Designing a minibinder against a DUF3806 protein

The target, a DUF3806 domain-containing protein from Streptosporangiaceae: MIRINIEETTMGAKAQQDPPPSDAETAAHMRDLAELFVEHSRADGYSFDWDPAFIHHLDNYCTEFVAAKPSPEVTHSVILSAGAYLGEMIVRTCGWRWVYCTNEKAAAVESPDGVRGYPHNKVAKRIHEGTTHDLEAFFKYAATGEAPRGSAARVTKPSWWRRLRSRS

The starting binder, 87 residues long: QRRRRRFLEEYFEILAELLEVFFDGDADEEREREAIRKLEELIESAPDFDPLILRVLEKYLKVLKRMMRSLRERRRARRRRRRRRRR

The binder's first and third helices lie against a helical target surface that mixes nonpolar residues (Leu33, Leu36, Leu80) with acidic ones (Glu25, Asp32, Glu39), beside a loop running from Gln17 to Pro21. All structures and changes in binding described here are computed, not measured. Each design mutates the parent sequence, meaning the best binder so far, and is compared with it.

1. Problem: What does glutamate in place of Gly25 do? Solution: The design scores far below the parent sequence. Gly25, in a binder loop, only grazes target Gln17 and Asp18, and the mutant has no reliable pose. The loop may need glycine's flexibility, or the new charge may repel Asp18.

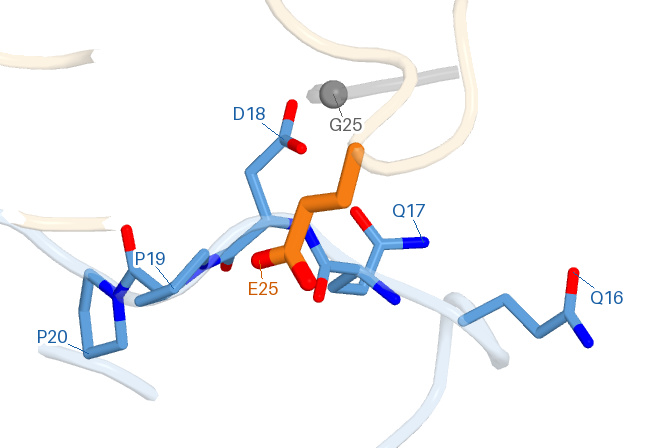
Glutamate in place of Gly25, laid onto the parent pose near target Gln17 and Asp18, with the old residue gray, the new orange and the target blue. Only one of the repeated predictions is pictured each time, with dashes for its possible hydrogen bonds; only those that persist from model to model count as bonds in the text.

2. Problem: How do methionine in place of Glu13, glutamine in place of Leu15 and serine in place of Gly25 fare together? Solution: Predicted binding is weaker. In helix 1, Glu13 sits near the like-charged target Glu73, and Leu15 brushes target Ser77. Any relief of repulsion is apparently outweighed, perhaps by losing glycine again, but the uncertain pose leaves the cause open.

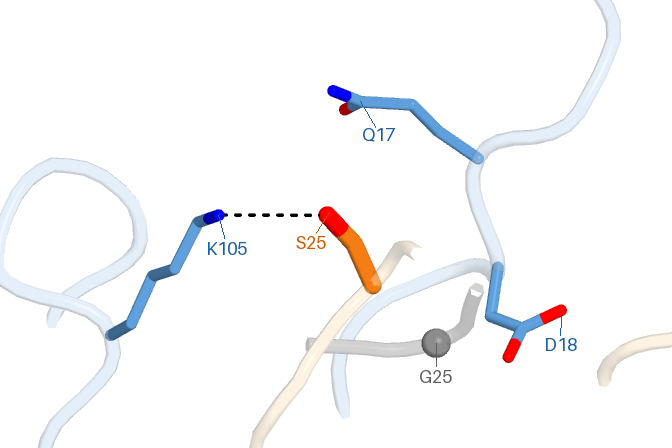
Serine in place of Gly25, with target Gln17, Asp18 and Lys105.

3. Problem: What follows from asparagine in place of Arg55 and histidine in place of Arg66? Solution: The calculation strongly disfavors the pair. Both sit in helix 3, where Arg55 skims target Glu39 and Arg66 forms a salt bridge with target Asp32. The shorter, largely neutral replacements probably suit this acidic surface poorly, and no dependable pose emerges.

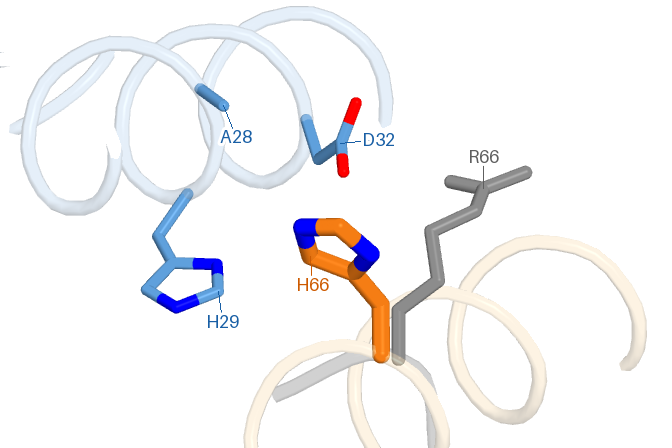
Histidine in place of Arg66, with target His29 and Asp32.

4. Problem: Consider lysine in place of Tyr60, alanine in place of Leu71 and tyrosine in place of Arg74. What happens? Solution: The design is far inferior by the score. Along helix 3 of the parent sequence, Tyr60 rests on target Leu36 and Ser77, Leu71 on target Asp18, and Arg74 pairs with target Glu25. The pose becomes uncertain, and no single mutation can be blamed.

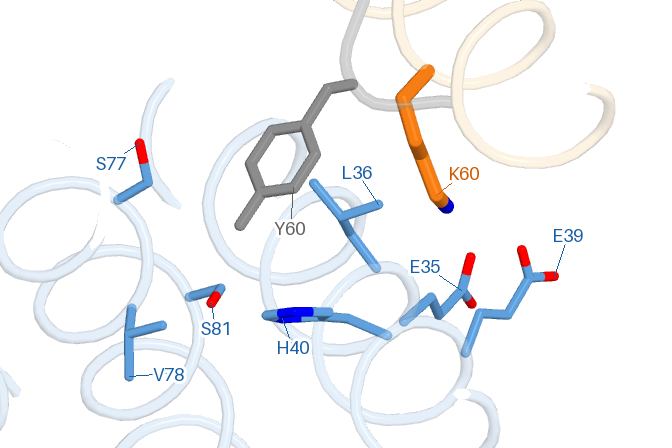
Lysine in place of Tyr60, laid onto the parent pose near target Leu36, His40 and Ser77.

5. Problem: What about methionine in place of Phe12, leucine in place of Val56 and tyrosine in place of Lys59? Solution: This design is predicted to bind much more weakly. Phe12 lies against target Glu73, Val74 and Ser77, Val56 meets target His40, and Lys59 forms a salt bridge with target Glu39. With no trustworthy mutant pose, altered shape and lost charge are both plausible causes.

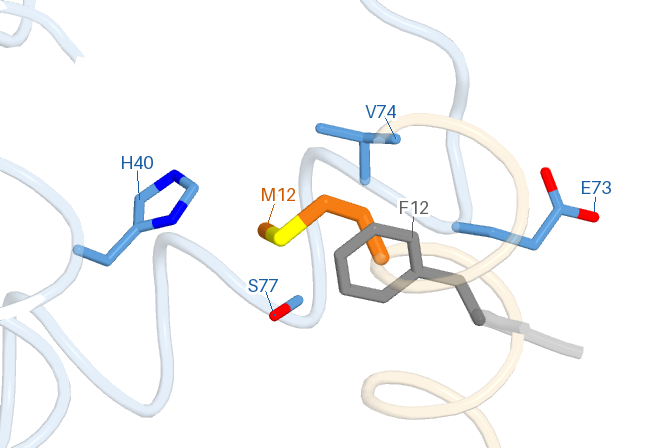
Methionine in place of Phe12, with target Glu73, Val74 and Ser77.

6. Problem: How does the binder respond to methionine in place of Arg74 and histidine in place of Arg75? Solution: It scores well below the parent sequence. These arginines form salt bridges with target Glu25 and Asp18, respectively. Neither replacement carries a full positive charge, which may explain why the complex no longer settles into a clear pose.

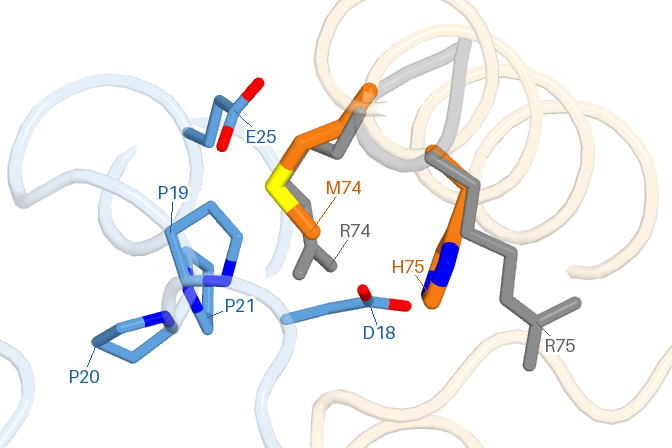
Methionine in place of Arg74 and histidine in place of Arg75, with target Asp18, Pro19 and Glu25.

7. Problem: What does tyrosine in place of Arg74 do alone? Solution: Predicted binding is much weaker, with no reliable pose. Besides pairing with target Glu25, Arg74 lies along target Pro19, Pro20 and Pro21 and hydrogen-bonds to the Pro19 backbone. An aromatic ring can stack on proline, but probably cannot replace this combination of reach, charge and hydrogen bonding.

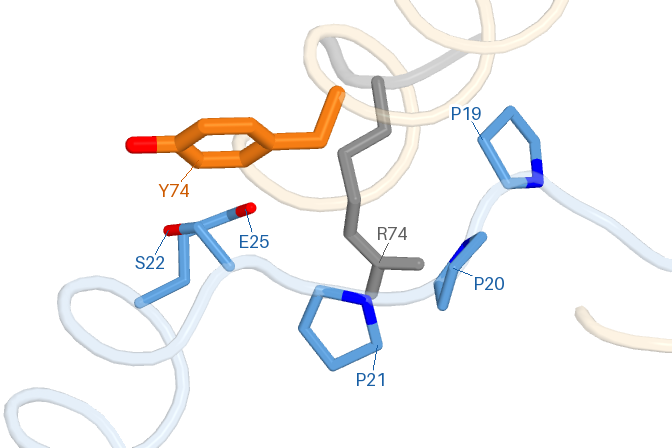
Tyrosine in place of Arg74, laid onto the parent pose near target Pro19 to Pro21 and Glu25.

8. Problem: What comes of tyrosine in place of Arg66 and methionine in place of Arg78? Solution: The design is heavily disfavored by the calculation. Arg66 pairs with target Asp32, while Arg78 rests on target Pro19 and hydrogen-bonds to the Gln17 backbone. Losing either polar link could account for the ill-defined pose.

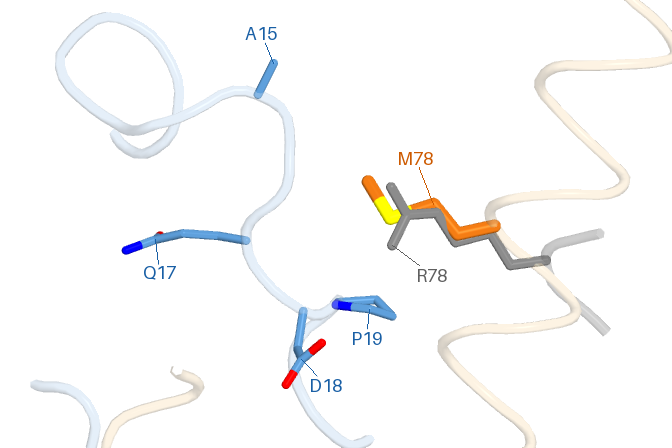
Methionine in place of Arg78, with target Gln17, Asp18 and Pro19.

9. Problem: How does glutamate in place of Gly25 combine with phenylalanine in place of Tyr60? Solution: The result is greatly inferior by the score, and its pose is uncertain. Tyr60, against target Leu36 and Ser77, loses only a hydroxyl. Since the glutamate alone causes a large drop in design 1, this says little about the phenylalanine.

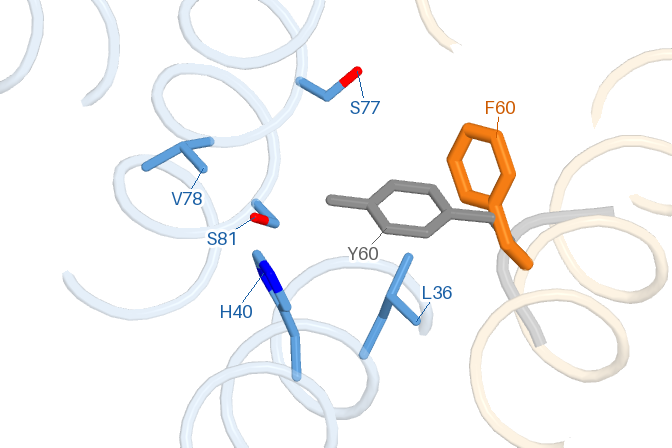
Phenylalanine in place of Tyr60, laid onto the parent pose near target Leu36, His40 and Ser77.

10. Problem: What is the effect of leucine in place of Glu20 and asparagine in place of Asp24, both in helix 1? Solution: The design scores above the parent sequence and replaces it. Glu20 has no lasting contact, whereas Leu20 packs against target His76. Position 24 stays peripheral, near target Lys105. Binder Ala16 and Phe23 gain contact with target Glu73 and Met30, respectively, while Tyr60 leaves target Ser77. Added nonpolar packing may help, though neither mutation is tested alone.

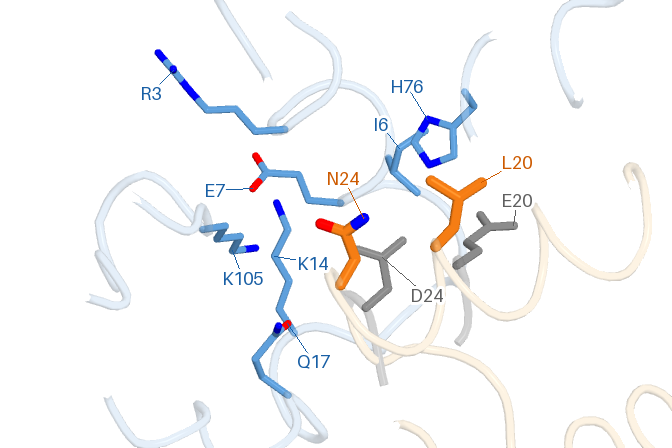
Leucine in place of Glu20 and asparagine in place of Asp24, with target His76 and Lys105.

11. Problem: How does tyrosine in place of Arg74 fare in this new parent sequence? Solution: Predicted binding is again far weaker, without a clear pose. Arg74 still holds target Glu25 and the proline-rich loop, and the changes in helix 1 apparently cannot compensate for its loss.

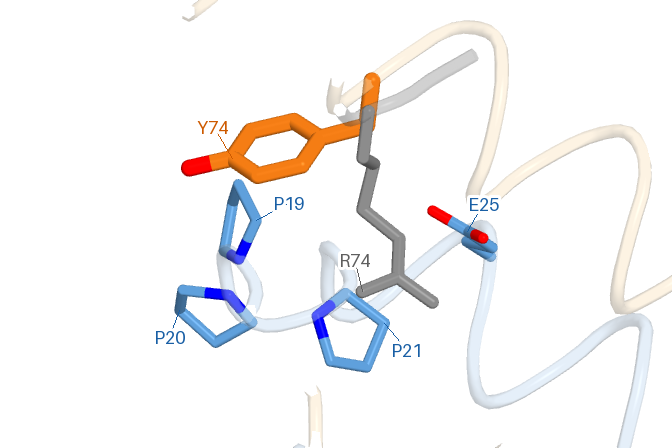
Tyrosine in place of Arg74, laid onto the parent pose near target Pro19, Pro20, Pro21 and Glu25.

12. Problem: What happens with phenylalanine in place of Met67 and serine in place of Leu71? Solution: The calculation disfavors this design by a wide margin. In helix 3, Met67 contacts target His29 and Leu33, and Leu71 covers target Asp18. A small polar serine may give up useful packing, but the unresolved pose cannot separate the mutations.

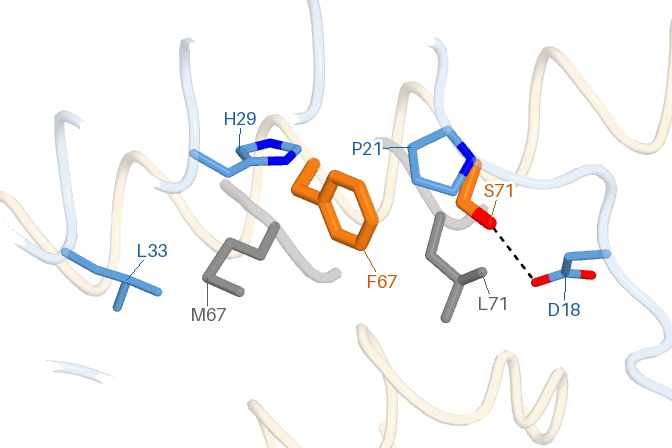
Phenylalanine in place of Met67 and serine in place of Leu71, with target Asp18, His29 and Leu33.

13. Problem: What do serine in place of Ala16, glutamate in place of Asp26 and phenylalanine in place of Met67 yield? Solution: The design is predicted to bind more tightly and becomes the parent sequence. Where Ala16 simply touches target Glu73, Ser16 hydrogen-bonds to its backbone. Loop position 26 remains marginal, near target Asp18. Phe67 keeps target His29 and Leu33 and adds Asp32, while binder Val63 loses the latter two. Credit cannot be divided, but tolerance of Phe67 here casts suspicion on Ser71 in design 12.

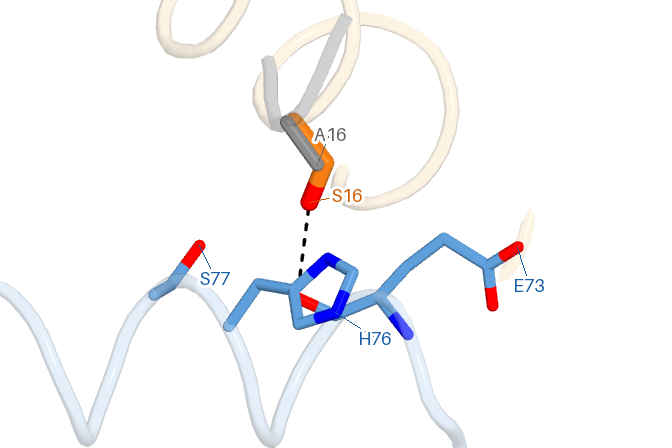
Serine in place of Ala16, with target Glu73, His76 and Ser77.

14. Problem: What does phenylalanine in place of Arg4 do? Solution: It scores far below the parent sequence, with no dependable pose. Arg4, early in helix 1, has no persistent target contact, so the contacts do not explain this result.

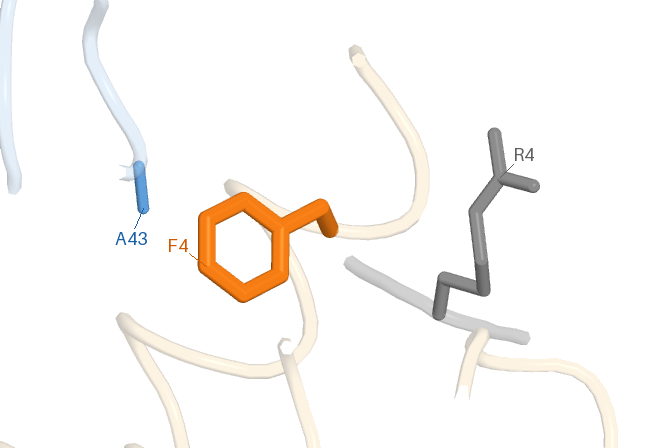
Phenylalanine in place of Arg4, laid onto the parent pose near target Ala43.

15. Problem: What does phenylalanine in place of Tyr60 do alone? Solution: The design is far superior by the score and is kept. Tyr60 now touches target Leu36, His40 and Ser77 and hydrogen-bonds to His40, whereas Phe60 retains only Leu36. Binder Tyr11 takes over hydrogen bonding to His40, and Leu8 gains target Ala43 and Asp44. Binder Ser16 loses its bond to target Glu73, and Lys59 its salt bridge with target Glu39. Removing the hydroxyl may let helix 1 seat better, a benefit perhaps masked by the glutamate in design 9.

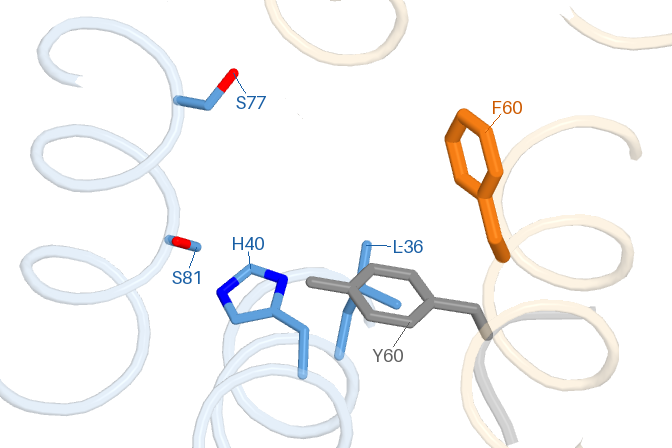
Phenylalanine in place of Tyr60, with target Leu36, His40 and Ser77.

Design 15 is the best overall. It carries the mutations of designs 10, 13 and 15, scores far above the starting binder and has a confidently modelled interface.

The final sequence: QRRRRRFLEEYFEILSELLLVFFNGEADEEREREAIRKLEELIESAPDFDPLILRVLEKFLKVLKRFMRSLRERRRARRRRRRRRRR

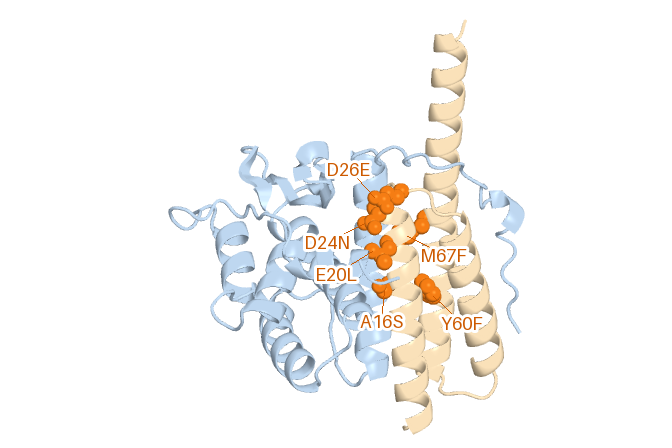
The final complex, with the target pale blue, the binder pale orange and the side chains that differ from the start as orange spheres.

For this target, the predictions favor a nonpolar center with positive charges alongside. Binder Phe12, Leu15, Leu19, Phe23, Phe60 and Phe67 cover the surface around target Leu33, Leu36, Ser77 and Leu80. Leu20 and Ser16 meet target His76, and Tyr11 hydrogen-bonds to target His40. The clearest preferences are phenylalanine over tyrosine at binder position 60, in the final setting, and arginine at 74, facing target Glu25 and the prolines.

Less directly, the predictions favor keeping binder Leu71 and the basic residues at 55, 59, 66, 75 and 78, which face the target's acidic side chains and loop backbone. They argue against neutralizing these charges, putting glutamate at binder position 25 or putting phenylalanine at position 4.